Tuning an antibody Fv against an HPt domain-containing protein

The starting design was an antibody Fv lying across a mostly helical face of an HPt domain-containing protein from Parvularculaceae. Every structure and binding effect described here was predicted by computation, and none was measured.

Target sequence: MALIDVHHLNQYVAGDRALRDEILAIYEQQVETWAEVLNPMANDTAWRDAAHALKGASRGVGAWEIGQICEEAEGMIGPEASLDDRADALNRLRDVVRATINEVRRLRQS

Starting design: VH: EVQLVESGGGLVQPGGSLRLSCAASGFPVSVLNMSWVRQAPGKGLEWVSVILNGGSTNYADSVKGRFTISRHNSKNTLYLQMNSLRAEDTAVYYCARDIWGNFVWGQGTTVTVSS VL: DIVMTQSPSFLSASVGDRVTITCRASQGIYPEVAWYQQKPGKAPKLLIYAAKNLKSGVPSRFSGSGSGTEFTLTISSLQPEDFATYYCQQTFDTSRLTFGQGTKLEIK

Computed backbone of the complex, before any changes:
Amino acid sequence: MALIDVHHLNQYVAGDRALRDEILAIYEQQVETWAEVLNPMANDTAWRDAAHALKGASRGVGAWEIGQICEEAEGMIGPEASLDDRADALNRLRDVVRATINEVRRLRQS
Amino acid sequence: EVQLVESGGGLVQPGGSLRLSCAASGFPVSVLNMSWVRQAPGKGLEWVSVILNGGSTNYADSVKGRFTISRHNSKNTLYLQMNSLRAEDTAVYYCARDIWGNFVWGQGTTVTVSS
Amino acid sequence: DIVMTQSPSFLSASVGDRVTITCRASQGIYPEVAWYQQKPGKAPKLLIYAAKNLKSGVPSRFSGSGSGTEFTLTISSLQPEDFATYYCQQTFDTSRLTFGQGTKLEIK
């Protein structure tokens, strides 16, 4: 299971290597920033919007697992959502994000 | 090198039309969000329109119904069709490429709407 | 629309000063703020994106921070080339971008 779907990413950038590297550099910074903002104590709007943004960027670069976790997190709003659900999603997300950042750095070096 | 070069500005009478072009190099226009932003003389920046990665478009209320954003992927060019122009549309028009808030701008093209 | 309120509108400072410009959003948007420098007759130049990330090639004397709805651009030691107008921009709603009104920074 690839942390970044390179085939998708290459299609996304229409084969442009310079654009690929620029997108990956920006994604690395974006994913770190959004991981900081995802806070189980945040109100529903803040939580949903943060998850939605990270989902979109992650699917753009082919980071499917992050995208899936963010889609699940995006729905953790309303009276049935709990701090435990959000905390569990965030824990899973942080592990995958850490691994994905390492893969992004590797791809930018190759 | 990434470059955006706007053209097509000029002097036009109220009610007239212009089509602005933004020639992109160094990246394909088809794969990113692209925007038009304008700046009236002595004023601040005002977003005008966006075309999203997937092709969806949106417009500022002040131009909706009069302006149309589009792109021609094989020419790597973004367009802004401006109809029913008004004096308040007088501005420098910039195109911009957006990668999740990391914007790159062209140098702008000037539109003057005056009788 | 997300309203970005920038202050001050005008700032006079000397070379070497520490300068801070503030932008307040009408709703929570952290970290989706960009900062721009614009000189007369030129296109805006991106300085900072995602509240705190320096654009490649931007001098390290520029920095950004923020939380919730309040965002700052800081120039730690003002240089002659920094006299310009500065704008904040929300990048939270990518389908309806909005800008602050601008801050004109002039040499004292």

Numbering runs sequentially along each chain rather than by an antibody scheme. Binder residues are marked heavy or light, and the rest belong to the target.

CDR-H3 sat in the middle of the interface. Heavy W100 rested against target I23, I26, Y27, A57 and V61, with heavy I99 and heavy N102 also on I26, and heavy R97 formed a salt bridge with E22. On one side, CDR-H1 met target Y12, A14 and L19. On the other, the light chain covered the helix running through Q29, T33, W34 and V37.

1. With heavy N102F and light E32K/Y49F, the predicted complex seemed far more loosely bound than the starting baseline. Heavy N102 had leaned on target I26, light E32 had hydrogen bonded to W34, and light Y49 had grazed I26 and Q29. The mutant had no reliable pose, so the effects of added bulk, a reversed charge and a missing hydroxyl could not be told apart. The edits were dropped.

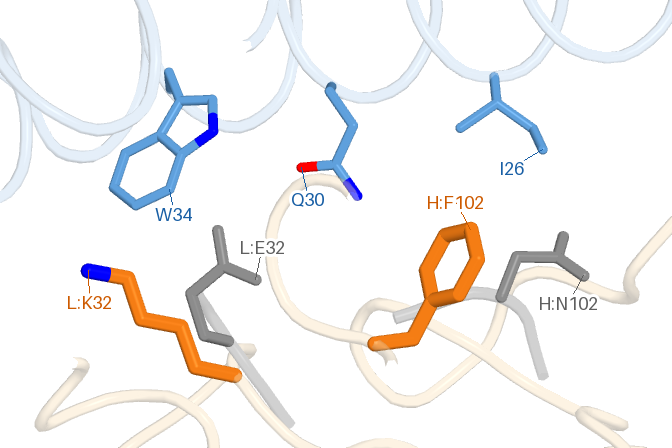
Light E32K and heavy N102F near target I26, Q30 and W34, with old side chains in gray, new ones in orange and target residues in blue. Throughout, dashed lines are the polar contacts of just the one model drawn; the description keeps to bonds found in a majority of the models.

2. Heavy V31W and light E32M left the Fv a much stronger predicted binder. The valine had reached only target Y12, whereas the tryptophan spread over L9, Y12, V13 and I23 and hydrogen bonded to the backbone of G60. Light M32 gave up the hydrogen bond to W34 but lay against both T33 and W34. The pose shifted, drawing light Y49 onto I26 and Q29 and taking heavy P28 and heavy L32 off L19. A large ring filling a hydrophobic patch was a plausible source of the gain, though neither edit was tested alone. This mutant became the baseline.

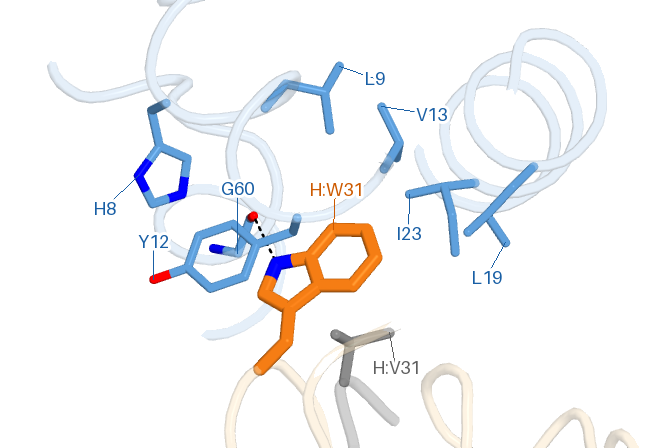
Heavy V31W among target L9, Y12, V13, I23 and G60.

3. When it came to heavy W31V/W100F, modelled binding got far worse. Heavy V31 fell back to target Y12 alone. Heavy F100 kept I26, A57 and V61 and picked up I23, but lost Y27 and Q30 as the pose moved. Shrinking both tryptophans probably left too much nonpolar surface uncovered, and the baseline stood.

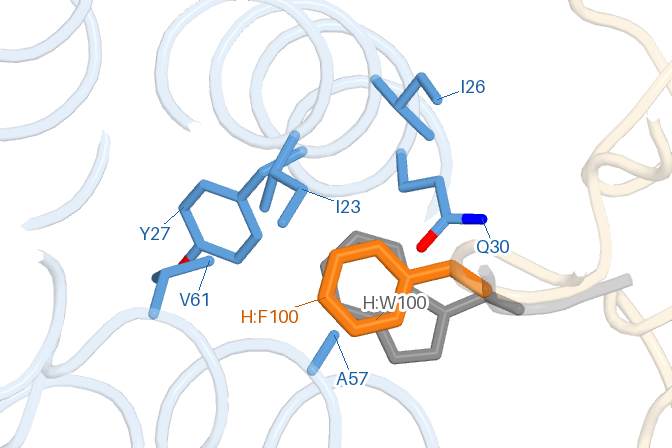
Heavy W100F beside target I23, I26, Y27, Q30, A57 and V61.

4. With heavy G26K/W100Y, the computed complex looked much less tightly bound. Heavy K26 added a salt bridge to target D16, where the glycine had only brushed Y12 and L19. Heavy Y100 retained the tryptophan's partners and added hydrogen bonds with Q30 and the backbone of A57. These contacts did not explain the loss, although burying a hydroxyl or replacing a flexible glycine can be costly. Neither edit was kept.

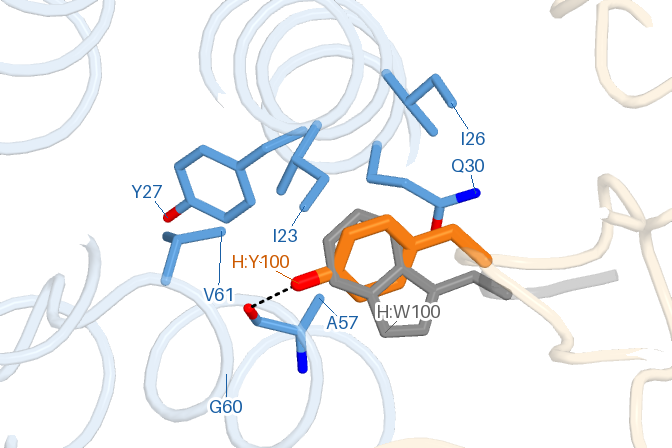
Heavy W100Y with target I26, Y27, Q30, A57 and V61.

5. Heavy L32I and light F92L made the Fv a far weaker binder in the prediction. Heavy L32 had been in marginal contact with target I23 and G60, and the isoleucine held no lasting contact. Light L92 still sat on W34, as the phenylalanine had. Meanwhile heavy W31 lost L9, V13 and its hydrogen bond to G60, suggesting that a beta-branched neighbour may have unseated it. The baseline was retained.

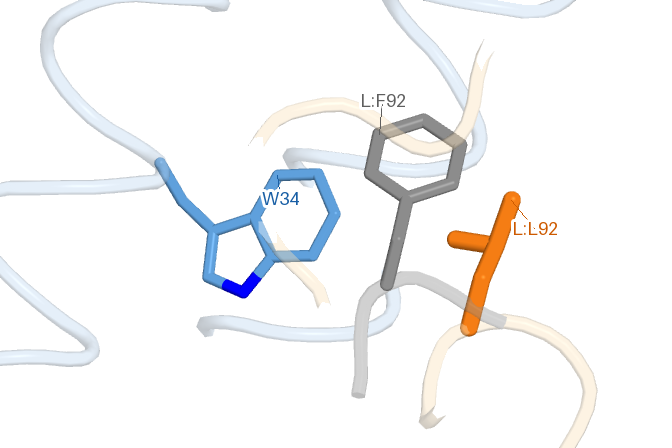
Light F92L next to target W34.

6. As for heavy G54D/R97F and light N53W, predicted binding got far better. Light W53 kept the asparagine's contact with target Q29 and added a hydrogen bond to it, an indole offering both a broad face and an NH donor. Heavy F97 surrendered the salt bridge to E22 and only skimmed L19 and I23, while heavy D54 just reached H52, where the glycine had no stable contact. Elsewhere, heavy E1 gained a backbone hydrogen bond to D16 and light Y30 reached E36. The fit around Q29 may have helped, but no edit could be credited alone. All three went into the new baseline.

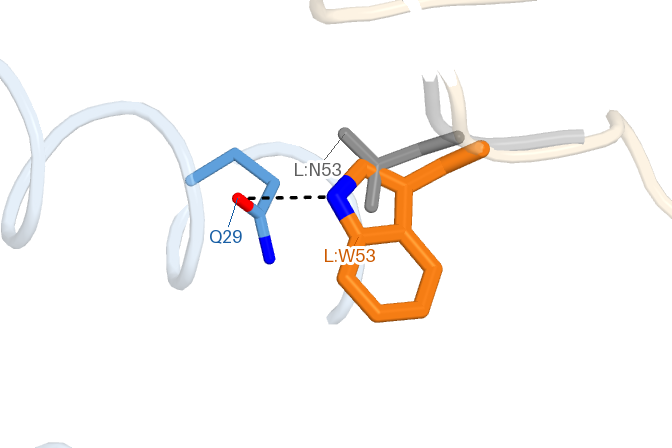
Light N53W next to target Q29.

7. With heavy W31V and light P31F, the modelled complex seemed far more loosely bound. The first edit removed the ring spanning target L9, Y12, V13 and I23. The second put a bulky group in place of a rigid proline that had scarcely met T33. No dependable pose emerged to show which mattered more, and both were discarded.

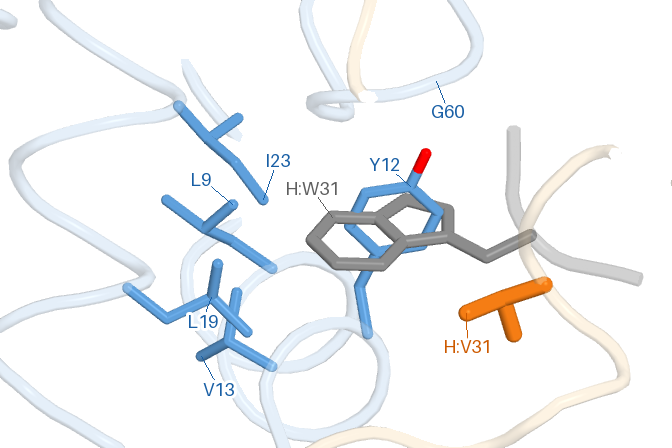
Heavy W31V with target L9, Y12, V13, I23 and G60.

8. Heavy L32T and light P31D left the design a weaker predicted binder. Heavy T32 touched target Y12 where the leucine had rested on G60, and light D31 turned a faint contact with T33 into a hydrogen bond. Heavy W31, however, moved from L9, V13 and I23 to the more polar H8 and Q11. As in mutant 5, a beta-branched residue next door may have displaced the ring. The baseline did not change.

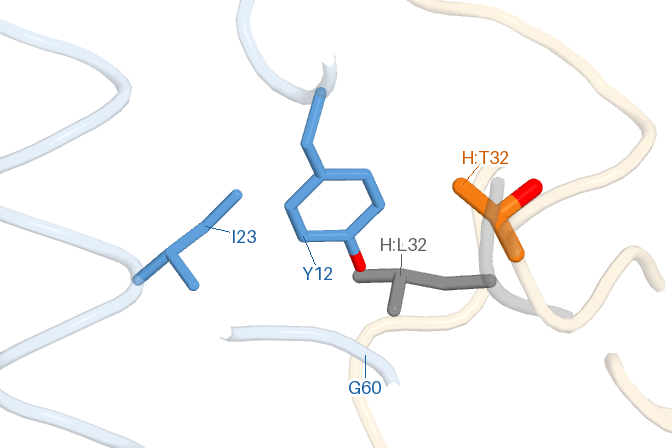
Heavy L32T near target Y12, I23 and G60.

9. When it came to light Y49L/W53F/K55H, computed binding got worse. Light Y49 had covered target A25, I26 and Q29, but leucine reached only I26. Light F53 stayed on Q29 without the hydrogen bond, and light H55 replaced the lysine's salt bridge to E22 with a hydrogen bond. Each edit trimmed an interaction, so the cost may have been shared. None was carried forward.

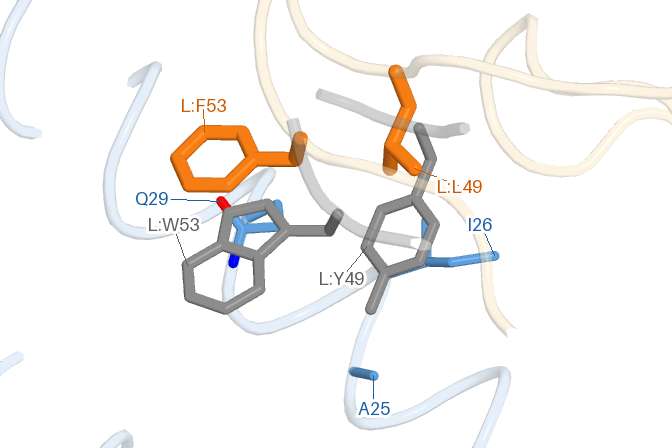
Light Y49L/W53F against target A25, I26 and Q29.

10. With heavy W31V/F97R/W100F, the complex was predicted to be much looser. Heavy R97 recovered its salt bridge to target E22, and heavy F100 kept the tryptophan's partners while adding I23 and a backbone hydrogen bond to Q30. Heavy V31, though, made only glancing contacts around Y12, and the shifted pose took the heavy chain's N-terminus off D16 and L19. The restored charge pair evidently could not compensate, and the baseline held.

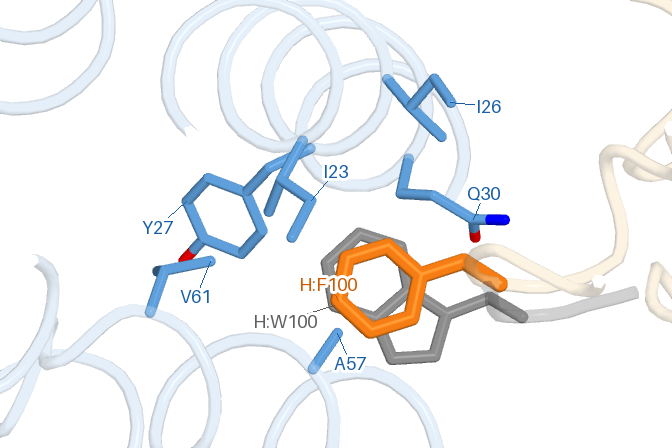
Heavy W100F among target I23, I26, Y27, Q30, A57 and V61.

11. Light Y30P/F92W left the Fv a weaker binder in the model. Light P30 kept target T33 and V37 but lost the tyrosine's contact with E36, while light W92 added V37 to the existing contact with W34. Other contacts were gained too, so the interface offered no clear explanation, although proline might have strained CDR-L1. The pair was set aside.

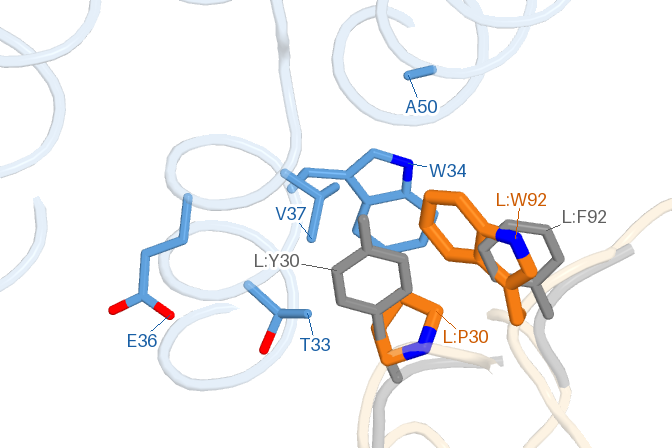
Light Y30P/F92W beside target T33, W34, E36 and V37.

12. For heavy W31V/W100F and light W53N, predicted binding got far worse. Heavy V31 held only target Y12, heavy F100 lost V61, and light N53 hardly met Q29 and made no hydrogen bond to it. Replacing three tryptophans thinned the middle and both flanks of the interface, which probably accounted for the size of the drop. The baseline stayed.

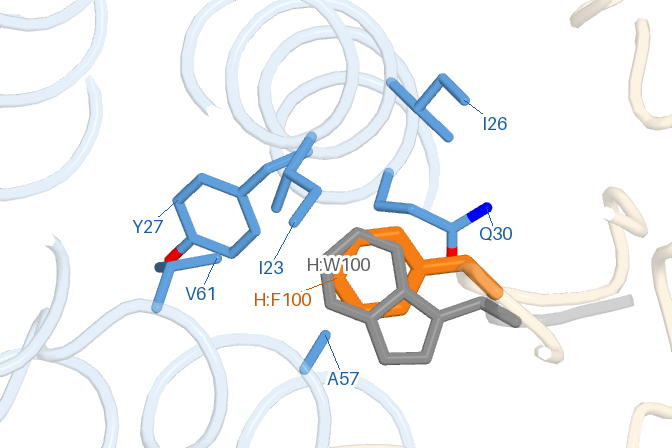
Heavy W100F shown with target I23, I26, Y27, Q30, A57 and V61.

13. With heavy L32Y/I99L and light Y49F, the computed complex seemed far less tightly bound. In the baseline, heavy L32 lay on target G60, heavy I99 on I23 and I26, and light Y49 on A25, I26 and Q29. Two of the edits looked conservative, but without a trustworthy pose they could no more be cleared than the bulkier tyrosine. All were dropped.

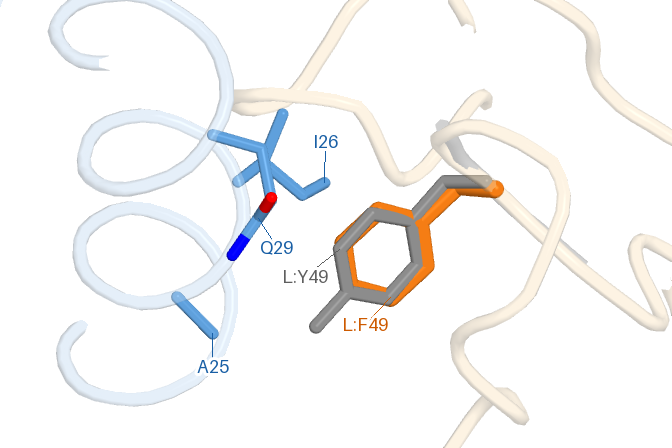
Light Y49F, overlaid on the baseline pose, near target A25, I26 and Q29.

14. Heavy P28S/W31V made the design a weaker predicted binder. Heavy S28 stayed on target Y12 and added a backbone-to-backbone hydrogen bond with it, while heavy V31 again lost L9, V13, I23 and the bond to G60. Heavy L32 and heavy F97 closed in on I23, but these gains apparently did not replace the indole. The baseline was kept.

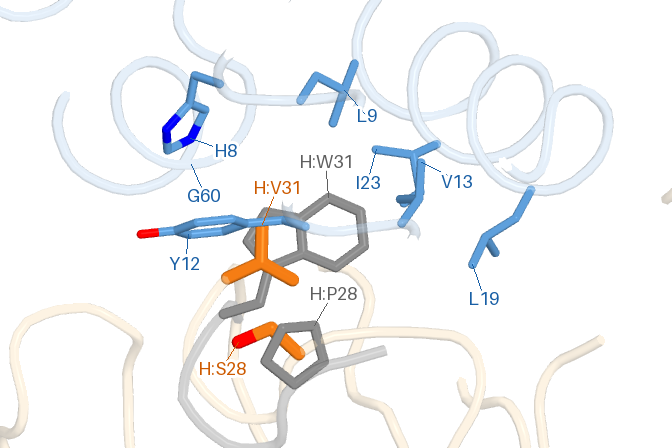
Heavy P28S/W31V with target L9, Y12, V13, I23 and G60.

15. When it came to heavy W31Y and light M32Y/W53H, modelled binding got much worse. The edits replaced the indoles that had hydrogen bonded to target G60 and Q29, and put a rigid ring where a flexible methionine had fitted against T33 and W34. The mutant could not be placed with confidence, so the cause remained open, and it was not taken further.

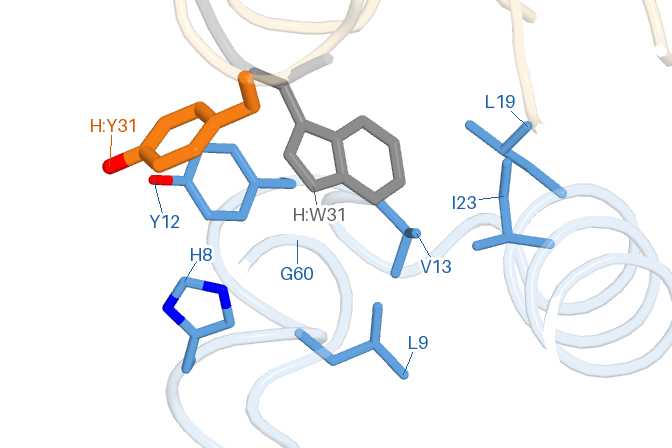
Heavy W31Y, overlaid on the baseline pose, among target L9, Y12, V13, I23 and G60.

16. With heavy P28L/W31V/W100V, the predicted complex looked far looser. Heavy P28 and heavy W31 had both rested on target Y12, and heavy W100 had bridged from I26, Y27 and Q30 to A57 and V61. Valines were probably too short to cover either tryptophan's patch, though there was no reliable pose to confirm it. The baseline remained.

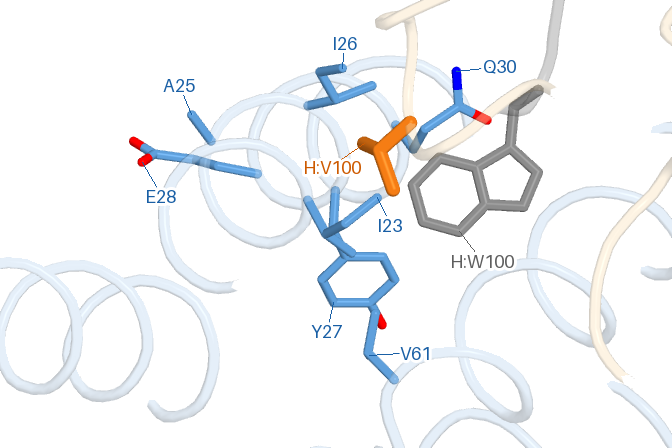
Heavy W100V, overlaid on the baseline pose, near target I23, I26, Y27, Q30 and V61.

17. Light Y30K/Y49L left the Fv a much weaker predicted binder. Light K30 kept target V37 but lost T33 and E36, and light L49 kept I26 but lost A25 and Q29. Light W53 also lost its hydrogen bond to Q29. The flat tyrosine rings seemed better suited to spanning adjacent turns of this helix, and both stayed in the baseline.

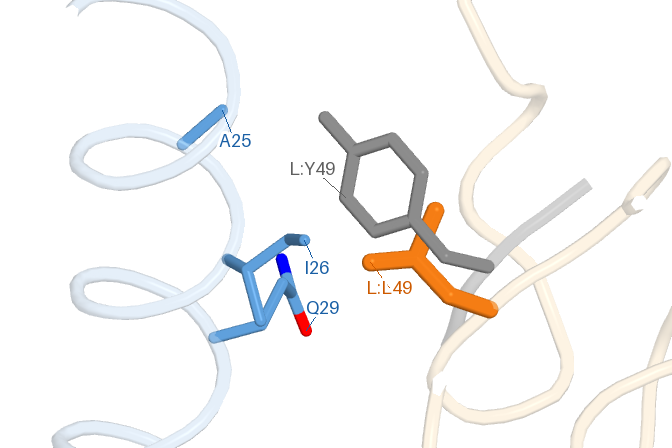
Light Y49L beside target A25, I26 and Q29.

18. As for heavy F27V/W31V and light M32L, computed binding got worse. Heavy V27 only grazed target Y12 and L19, as the phenylalanine had, and heavy V31 was reduced to Y12. Light L32 kept T33 but exchanged W34 for Q29 and Q30, while light Y30 came off E36 and V37 and light W53 lost its hydrogen bond. Losses on both flanks probably contributed, and the edits were not kept.

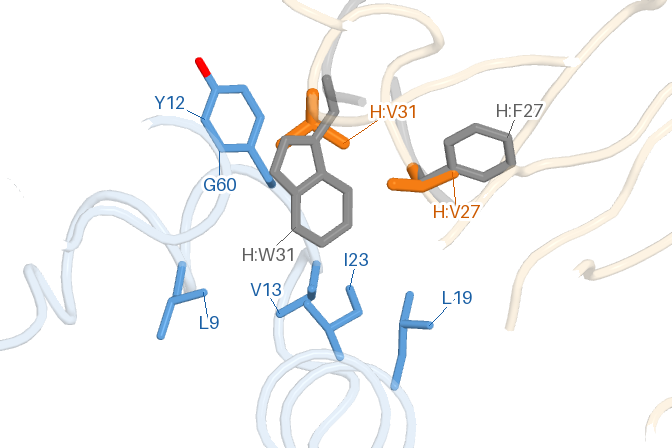
Heavy F27V/W31V with target L9, Y12, V13, L19, I23 and G60.

The best design overall was mutant 6, carrying heavy V31W/G54D/R97F and light E32M/N53W. It was predicted to bind far better than the start, with a confidently modelled interface.

Final design: VH: EVQLVESGGGLVQPGGSLRLSCAASGFPVSWLNMSWVRQAPGKGLEWVSVILNDGSTNYADSVKGRFTISRHNSKNTLYLQMNSLRAEDTAVYYCAFDIWGNFVWGQGTTVTVSS VL: DIVMTQSPSFLSASVGDRVTITCRASQGIYPMVAWYQQKPGKAPKLLIYAAKWLKSGVPSRFSGSGSGTEFTLTISSLQPEDFATYYCQQTFDTSRLTFGQGTKLEIK

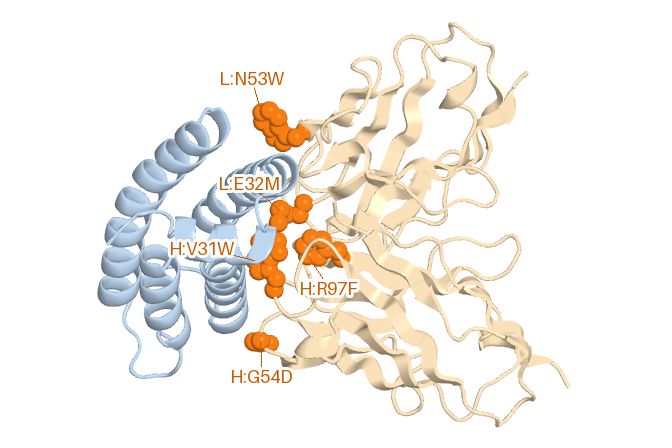
The whole final complex, with the target in pale blue, the binder in pale orange and side chains that differ from the start as orange spheres.

Against this target, the predictions favored broad aromatic side chains at three sites: heavy W31 over L9, Y12, V13 and I23 with a hydrogen bond to G60, heavy W100 over I26, Y27, Q30, A57 and V61, and light W53 on Q29. Around them, the favored design had light Y30 and light Y49 along the helix from A25 to V37, flexible light M32 and aromatic light F92 on W34, heavy I99 on I23 and I26, and a positive light K55 opposite E22.

The predictions disfavored mutants that shrank those tryptophans, replaced those tyrosines or put a beta-branched residue at heavy 32. Because edits always came in groups, these preferences were inferred rather than isolated. Added hydrogen bonds and salt bridges did not rescue mutants in which a tryptophan had been replaced or displaced, so the modelled results favored preserving broad hydrophobic coverage before adding polar contacts.